Nanobody swaps against a Gammaproteobacteria thioesterase

The target is a thioesterase from Gammaproteobacteria: MPIQVQSEDVDRLGHANNVVYVRWLEDISWAHIESLGMTWEKHEATGKAMAITRTEIDYLAAANSGEHLLLGTWLVDFDGRFRSGRRFQLVRPDDSKTLVRAHSTHACIDLKTQRPSRVPKEYAELLGGAVHNTPAT

The starting nanobody, numbered sequentially along its chain: QVQLQESGGGLVQAGGSLRLSCAASGNTSAFKDMGWYRQAPGKEREFVAAILGGGDTYYADSVKGRFTISRDNAKNTVYLQMNSLKPEDTAVYYCASFNIFYWGQGTQVTVSS

Structure prediction before any mutation:
């Protein structure tokens, strides 16, 4: 996901606010899931969604106003029924610097009860096919 | 649905060269901002190179001057020319679209000393 750092994204020091990075991680996660065919309308129809249960963010360098960034994301695991893992890398291409590395975990919830729920079969197939296996040693 | 197919990986001696290819099919809007990532065994996946719709190219510091990303819009194909290969370049190389966040299955590159 290409990102342009806006003036409203930065604090008085000229650095992107830490909450802005979290927003970008959420934006790319939704965009990725939608690209797999898991649209908001389908989430409403099933009454189920993948909810974030944990986010771990390493802030390695600051982003500044006006900078061009590239954010990448990929699924690293999926248990076939309840939980998935996702990783992120945010780079500033102009100086080739990694600004952020992050990891998030998700669990399927029933939107009506707010309780853990099994991922619908169609979504399980889409998520399972999108998982990137770690290269064998 | 978009499909990305990597090819051109293999075994090469240190100092050698390989050219990776990534053919895209399906929605042409997904072929604007493209790139390569790699993942070595036991390591985190890392950015390698990008080529944007405007033609701008970007490289990770570890590959600058050795790798060249290019594309052929008529064939919907992105290339990674890898020169002066080192054992540290050994990884699975993944083609990616930054527009739809879709990934290929990867191609193995092994650089022997």
């Amino acid at each position: 996901m290409p990102i342009q750092v806006q003036s409203e994204d930065v604090d008085r020091l000229g650095h992107a606010n830490n909450v802005v990075y979290v927003r970008w991680l959420e934006d790319i996660s939704w965009a990725h899931i939608e690209s797999l065919g898991m649209t908001w309308e389908k989430h409403e129809a099933t009454g189920k969604a993948m909810a974030i249960t944990r986010t771990e963010i390493d802030y390695l360098a600051a982003a500044n106003s006006g900078e061009h960034l590239l954010l990448g994301t990929w699924l690293v695991d999926f248990d076939g029924r309840f939980r998935s893992g996702r990783r992120f890398q945010l780079v500033r291409p102009d100086d080739s610097k990694t600004l952020v590395r992050a990891h998030s975990t998700h669990a399927c919830i029933d939107l009506k009860t707010q309780r853990p729920s099994r991922v619908p079969k169609e979504y399980a197939e889409l998520l399972g096919g999108a998982v990137h296996n770690t290269p064998a040693t | 649905q978009v499909q990305l197919q990597e090819s051109g990986g293999g075994l090469v001696q240190a100092g050698g060269s390989l050219r990776l290819s990534c053919a895209a099919s399906g929605n042409t809007s997904a072929f604007k901002d493209m790139g390569w990532y790699r993942q070595a065994p036991g390591k985190e996946r890392e950015f390698v190179a990008a080529i944007l719709g405007g033609g701008d190219t970007y490289y990770a510091d570890s590959v600058k001057g050795r790798f060249t990303i290019s594309r052929d819009n008529a064939k919907n194909t992105v290339y990674l020319q890898m020169n002066s290969l080192k054992p540290e370049d050994t990884a699975v190389y993944y083609c990616a679209s930054f527009n739809i966040f879709y990934w290929g299955q990867g191609t193995q590159v092994t650089v022997s000393s």

All structures and binding effects here are computed rather than measured, so they may be mistaken.

Trial 1. Q: What does glutamine in place of Leu52, in the binder's CDR2 loop, do? A: It is predicted to impair binding relative to the starting design, which remains the reference. Leucine grazes the target's His68 and Leu70, while glutamine finds no lasting partner. A polar amide may be a poorer neighbour for the greasy Leu70.

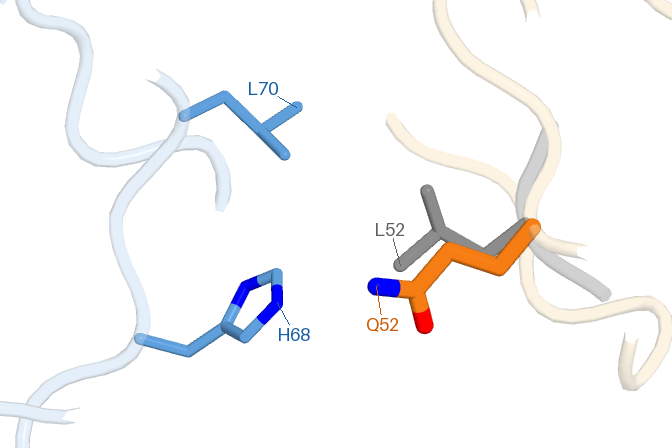
Glutamine in place of Leu52, with the old side chain gray, the new one orange, and target residues His68 and Leu70 blue. Here and below, any dashes link polar atoms that lie close in one sampled model; the description keeps to bonds found in a majority of the models.

Trial 2. Q: How about two CDR2 swaps, phenylalanine in place of Tyr58 and lysine in place of Tyr59? A: Predicted binding is reduced, and neither is kept. Phenylalanine still rests on target Pro93 and adds Asp94, while position 59 retains its backbone hydrogen bond to target Ser96. Binder Glu44 even gains a salt bridge to target Arg101, so the contacts do not explain the loss.

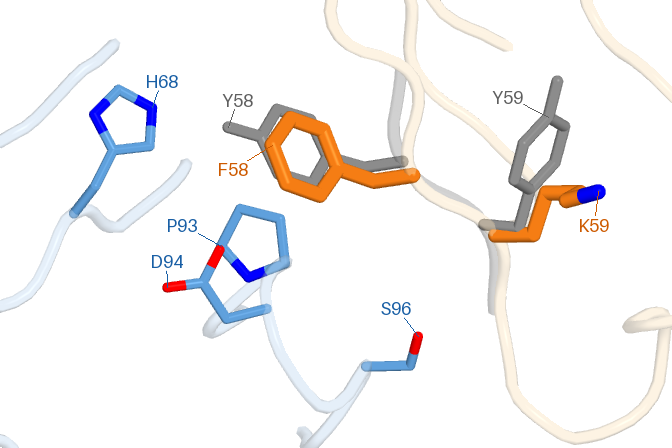
Phenylalanine in place of Tyr58 and lysine in place of Tyr59, with target His68, Pro93, Asp94 and Ser96.

Trial 3. Q: What happens in CDR3 with leucine in place of Phe101 and phenylalanine in place of Tyr102? A: The modelled interface improves, and this becomes the reference. Like the ring it replaces, leucine nestles against the target's Met1 and its helix residues Ile28, Ala31 and His32. Position 102 gives up a faint contact with target Leu36, and binder Glu44 gains a salt bridge to target Arg101. Leucine may fit this largely nonpolar patch better, but the credit cannot be divided between the swaps.

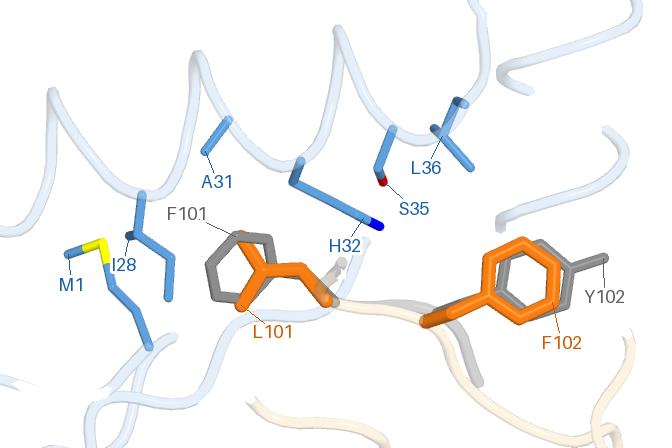
Leucine in place of Phe101 and phenylalanine in place of Tyr102, with target Met1, Ile28, Ala31, His32 and Leu36.

Trial 4. Q: How does arginine in place of Tyr58 fare in CDR2? A: It brings a predicted loss, so tyrosine stays. Arginine keeps the contact with Pro93 in a target loop and adds a salt bridge to neighbouring Asp94. That charge pair may not repay the cost of restraining a flexible side chain and stripping away its water.

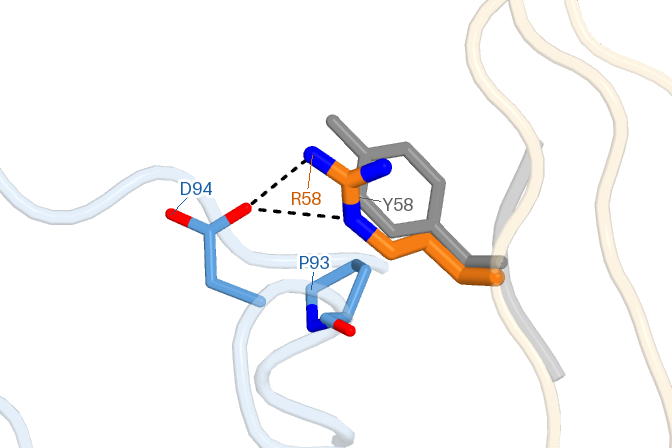
Arginine in place of Tyr58, beside target Pro93 and Asp94.

Trial 5. Q: What about asparagine in place of Asp33, in CDR1? A: The modelled interface deteriorates, and the swap is dropped. Both residues only skim target Pro2. The swap removes a negative charge while preserving shape, but the contacts offer no reason for the result.

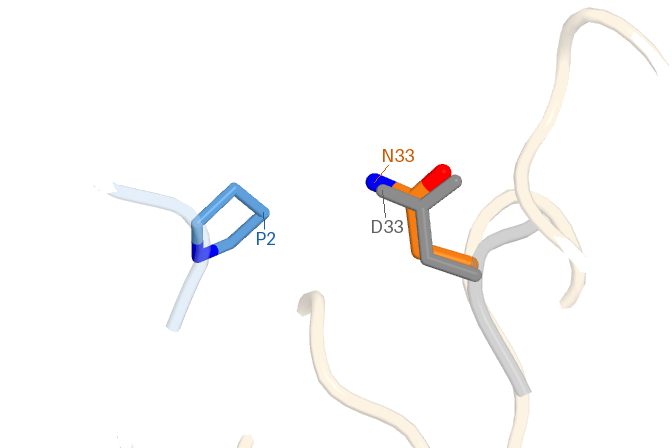
Asparagine in place of Asp33, near target Pro2.

Trial 6. Q: What comes of aspartate in place of Leu101, in CDR3? A: Predicted binding is reduced, so leucine stays. Aspartate hydrogen bonds to the backbone of target Met1 and still touches Met1, Ile28 and His32, but loses Ala31. Elsewhere, binder Phe98 picks up target Pro2, and binder Phe102 meets target Leu36. The cost of placing a charge among nonpolar side chains probably outweighs these additions.

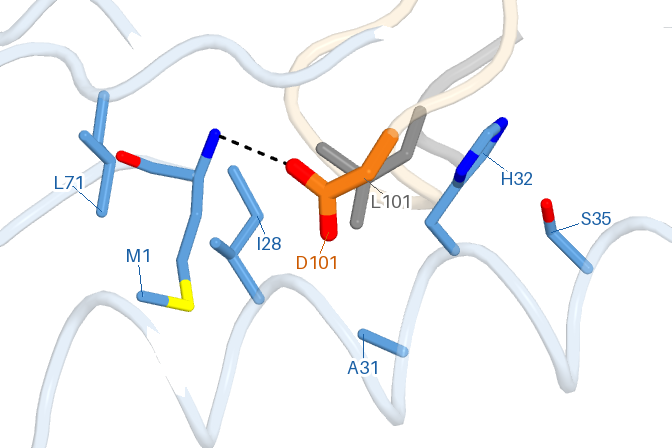
Aspartate in place of Leu101, with target Met1, Ile28, Ala31 and His32.

Trial 7. Q: What if asparagine in place of Asp33 is paired with arginine in place of Tyr59? A: The pair is predicted to impair binding and is set aside. Position 33 still grazes target Pro2, and position 59 keeps its backbone bond to target Ser96. Since the asparagine swap loses on its own, arginine cannot be singled out for blame.

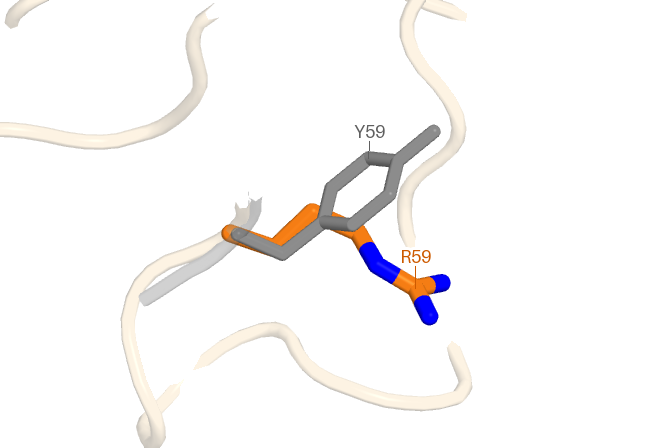
Arginine in place of Tyr59, with no target residue near enough to draw.

Trial 8. Q: And asparagine in place of Tyr59, alone? A: This is a predicted gain, and the reference now carries it. The hydrogen bond to target Ser96 persists, as it uses the binder's backbone. Elsewhere, binder Glu44 settles against target Arg87, and binder Phe98 against target Pro2. The smaller side chain may help indirectly, by changing how the nanobody sits.

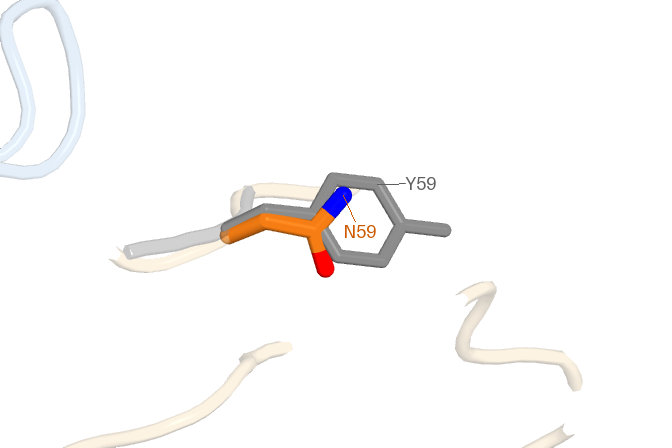
Asparagine in place of Tyr59, with no target residue within drawing range.

Trial 9. Q: What does phenylalanine in place of Tyr58 do by itself? A: Predicted binding is essentially unchanged, and the reference stands. Either ring lies against target Pro93 and Asp94, so the hydroxyl appears dispensable, although binder Ile100 loses its backbone hydrogen bond to target Ser35. This casts suspicion on the lysine in trial 2, though the reference there is different.

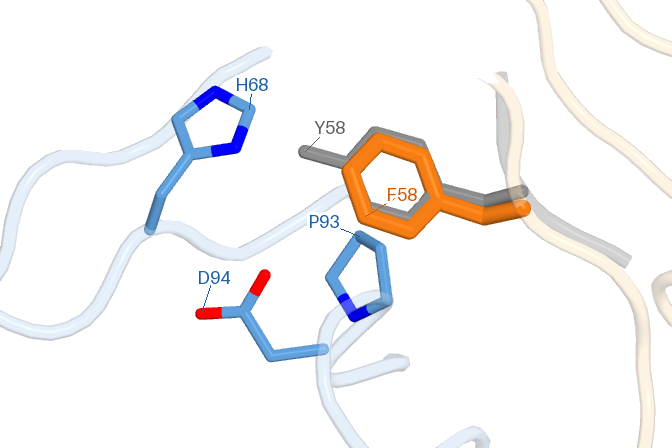
Phenylalanine in place of Tyr58, with target His68, Pro93 and Asp94.

Trial 10. Q: How does the design respond to glycine in place of Leu101? A: The predicted loss is large, and leucine is retained. Without a side chain, packing against target Met1, Ile28, Ala31 and His32 dwindles to glancing contacts with Ile28, His32 and Thr73. Despite a few new contacts elsewhere, binder Phe47 and Lys64 lose their hydrogen bonds to target Gln89 and Ser96, respectively. Filling the patch by the helix seems to steady the wider interface.

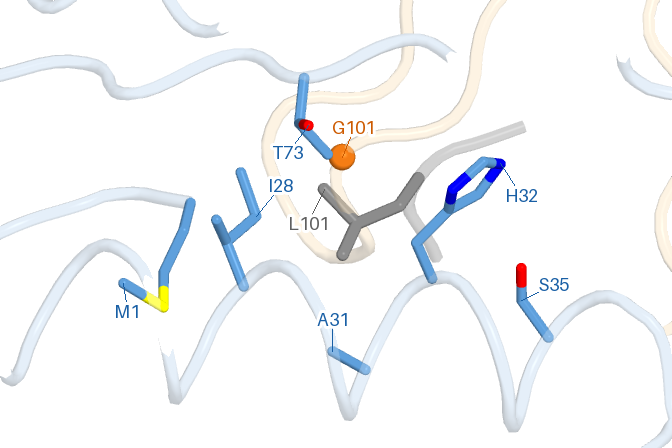
Glycine in place of Leu101, with target Met1, Ile28, Ala31, His32 and Thr73.

Trial 11. Q: What about leucine in place of Phe98 with tyrosine in place of Leu101, both in CDR3? A: The modelled interface deteriorates, and neither is adopted. Leu98 keeps the backbone bond to target Met1 and the contact with Leu70, but no longer reaches Pro2. Tyr101 touches the same four target residues as leucine, while binder Lys64 loses its bond to target Ser96. Less coverage at 98 or extra bulk at 101 could be responsible.

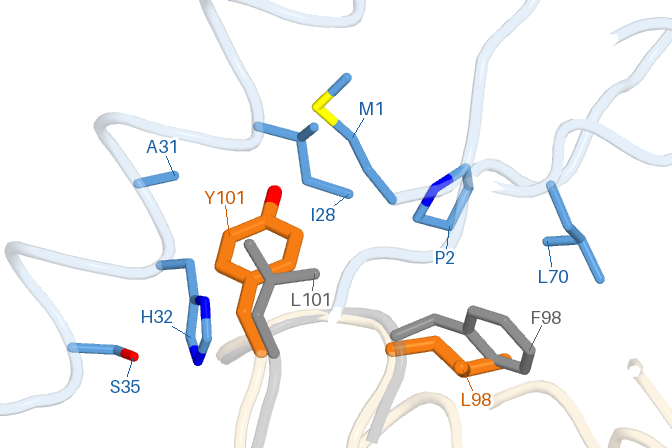
Leucine in place of Phe98 and tyrosine in place of Leu101, with target Met1, Pro2, Ile28, His32 and Leu70.

Trial 12. Q: What follows from leucine in place of Asp33 and tyrosine in place of Phe98? A: Predicted binding is sharply reduced, leaving the reference as it is. Leu33 now presses on target Pro2 and Leu70, but Tyr98 holds only Leu70, losing Pro2 and the backbone bond to Met1. The new residues may compete for one surface, or the added hydroxyl may displace the ring.

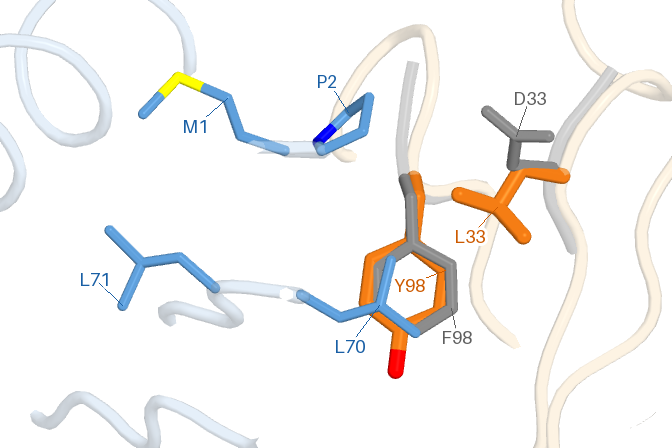
Leucine in place of Asp33 and tyrosine in place of Phe98, with target Met1, Pro2, Leu70 and Leu71.

Trial 13. Q: How do valine in place of Leu52 and phenylalanine in place of Tyr58 fare together? A: Predicted binding is about the same, and the pair is not carried forward. The shorter valine loses leucine's contact with target Leu70, while phenylalanine preserves those with Pro93 and Asp94. Binder Lys64 also lets go of target Ser96. Neither lost contact seems essential here.

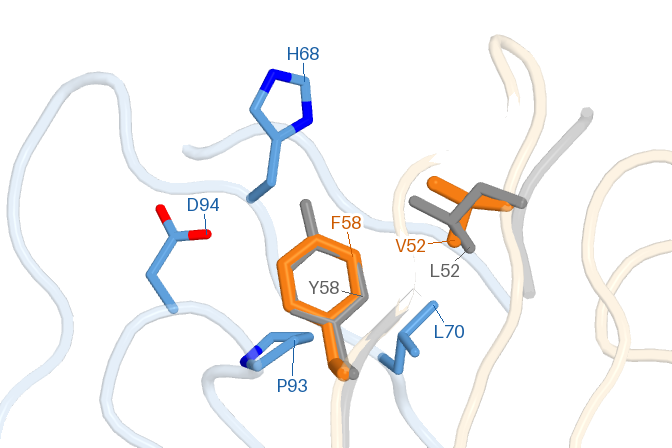
Valine in place of Leu52 and phenylalanine in place of Tyr58, with target His68, Leu70, Pro93 and Asp94.

Trial 14. Q: What does isoleucine in place of Asn99 do in CDR3? A: It is predicted to impair binding severely and is discarded. Asparagine merely brushes target Pro2, yet with isoleucine the binder cannot be placed reliably on the target, so there are no new contacts to interpret. Asparagine may allow a loop shape that the branched isoleucine resists.

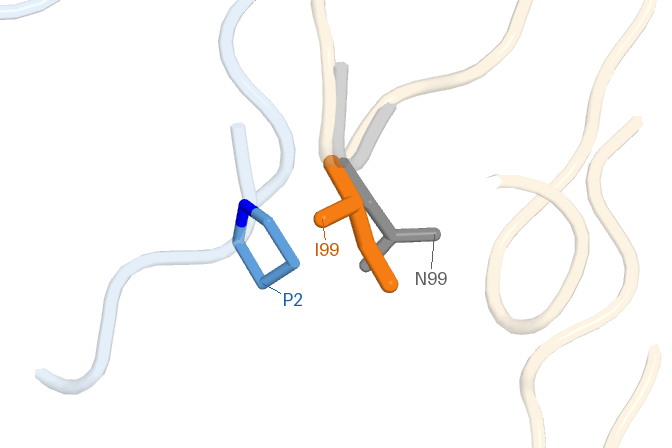
Isoleucine in place of Asn99, near target Pro2.

Trial 15. Q: Next door, what about threonine in place of Ile100? A: Predicted binding is improved, making this the reference. The backbone hydrogen bond to Ser35 on the target helix fades to a light touch, so the contacts do not account for the gain. A smaller, more polar side chain might suit the loop or the surrounding water better.

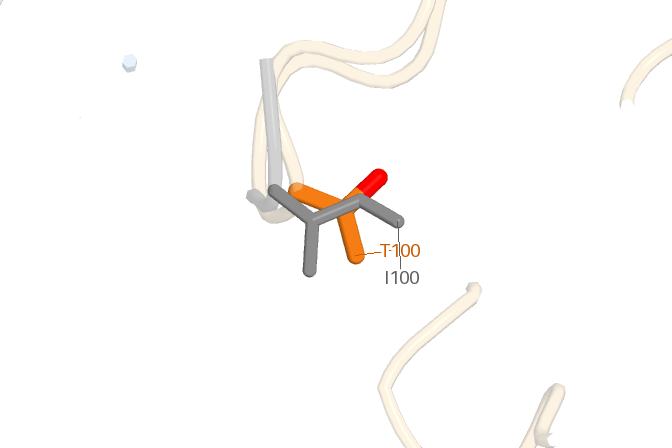
Threonine in place of Ile100, with no target residue close enough to show.

Trial 16. Q: What happens with alanine in place of Tyr58? A: The modelled interface holds about level, and the reference keeps tyrosine. Alanine retains target Pro93 but loses Asp94, while binder Tyr37 gains a contact with target Trp74. The ring at 58 apparently contributes little, or the new contact offsets its removal.

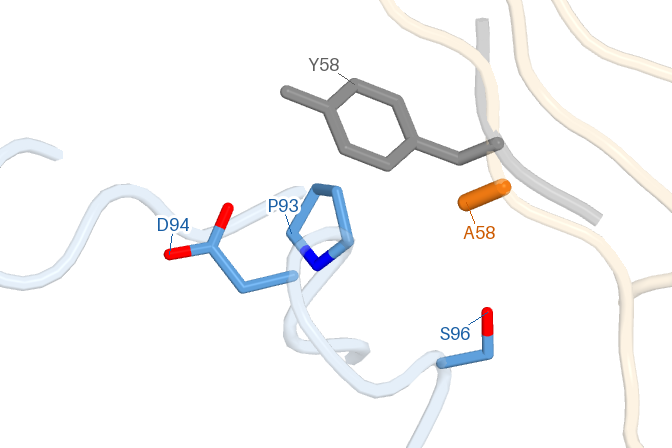
Alanine in place of Tyr58, with target Pro93, Asp94 and Ser96.

Trial 17. Q: How does asparagine in place of Phe98 turn out? A: It gives a large predicted loss, so phenylalanine stays. Position 98 loses its hold on target Met1, Pro2 and Leu70. The loop appears to shift: binder Asn99 takes over the Met1 bond, and Thr100 bonds to the backbone of target Leu71 and Gly72. Binder Glu44, Phe47 and Leu52 all lose contacts, suggesting that the nonpolar ring helps position more than its own loop.

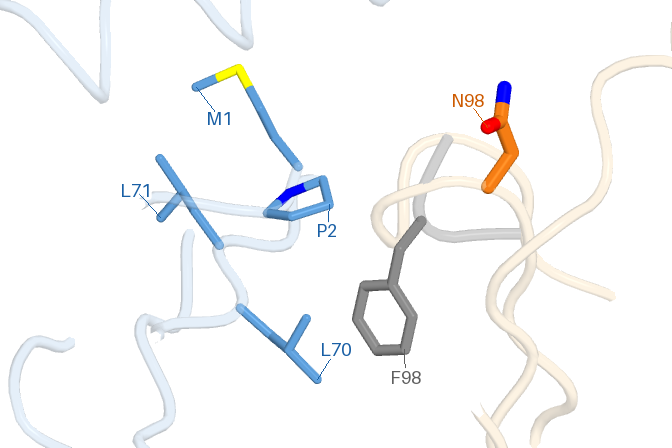
Asparagine in place of Phe98, with target Met1, Pro2, Leu70 and Leu71.

Trial 18. Q: What comes of threonine in place of Asp33, in CDR1? A: Predicted binding is effectively unchanged, and the swap is not kept. Where aspartate skims target Pro2, threonine leans on target Leu70. Binder Leu52 loses its own contact with Leu70, and binder Asn99 closes on Pro2, so the exchanges may cancel out.

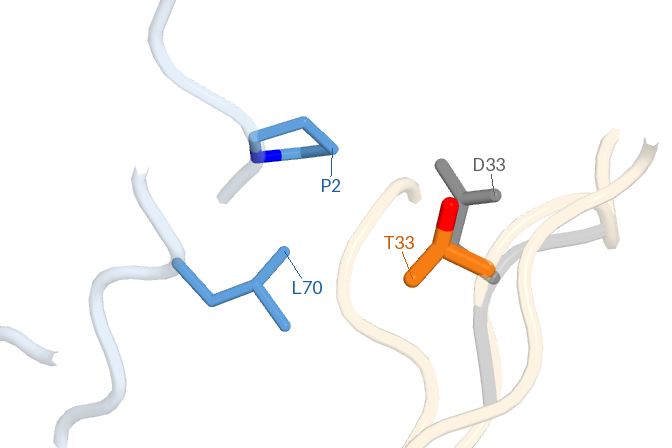
Threonine in place of Asp33, with target Pro2 and Leu70.

The best design overall comes from trial 15, and its predicted binding is greatly improved over the start. It carries asparagine in place of Tyr59, threonine in place of Ile100, leucine in place of Phe101 and phenylalanine in place of Tyr102.

Its sequence: QVQLQESGGGLVQAGGSLRLSCAASGNTSAFKDMGWYRQAPGKEREFVAAILGGGDTYNADSVKGRFTISRDNAKNTVYLQMNSLKPEDTAVYYCASFNTLFWGQGTQVTVSS

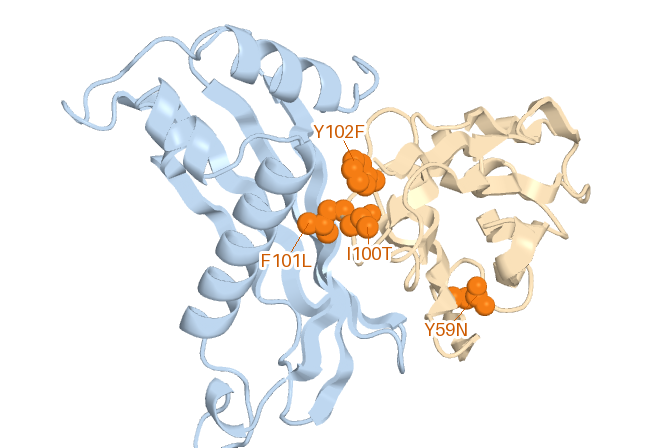
The whole final complex, with the target pale blue, the binder pale orange and side chains that differ from the start as orange spheres.

Against this target, the predictions favor two nonpolar anchors in CDR3. Binder Phe98 covers target Pro2 and Leu70 while its backbone pairs with that of Met1. Binder Leu101 fills the patch formed by target Met1, Ile28, Ala31 and His32. Between them, asparagine at 99 and threonine at 100 are each preferred to isoleucine, despite making little direct contact.

The framework supplies much of the rest of the confidently modelled interface. Binder Glu44 forms salt bridges with target Arg87 and Arg101, and binder Arg45 and Trp103 lie against target Trp74. Binder Phe47 rests on target Val91 and bonds through its backbone to Gln89. No trial varies these positions, so alternatives are untested. In CDR2, the predictions favor asparagine at 59 and tolerate tyrosine, phenylalanine or alanine at 58, and leucine or valine at 52. In CDR1, aspartate and threonine serve about equally at 33.

The predictions argue most strongly against glycine at 101, asparagine at 98 and isoleucine at 99, and against combining leucine at 33 with tyrosine at 98. They also disfavor aspartate at 101, arginine at 58, glutamine at 52 and asparagine at 33. Above all, they favor keeping both nonpolar anchors seated over trading either for extra hydrogen bonds.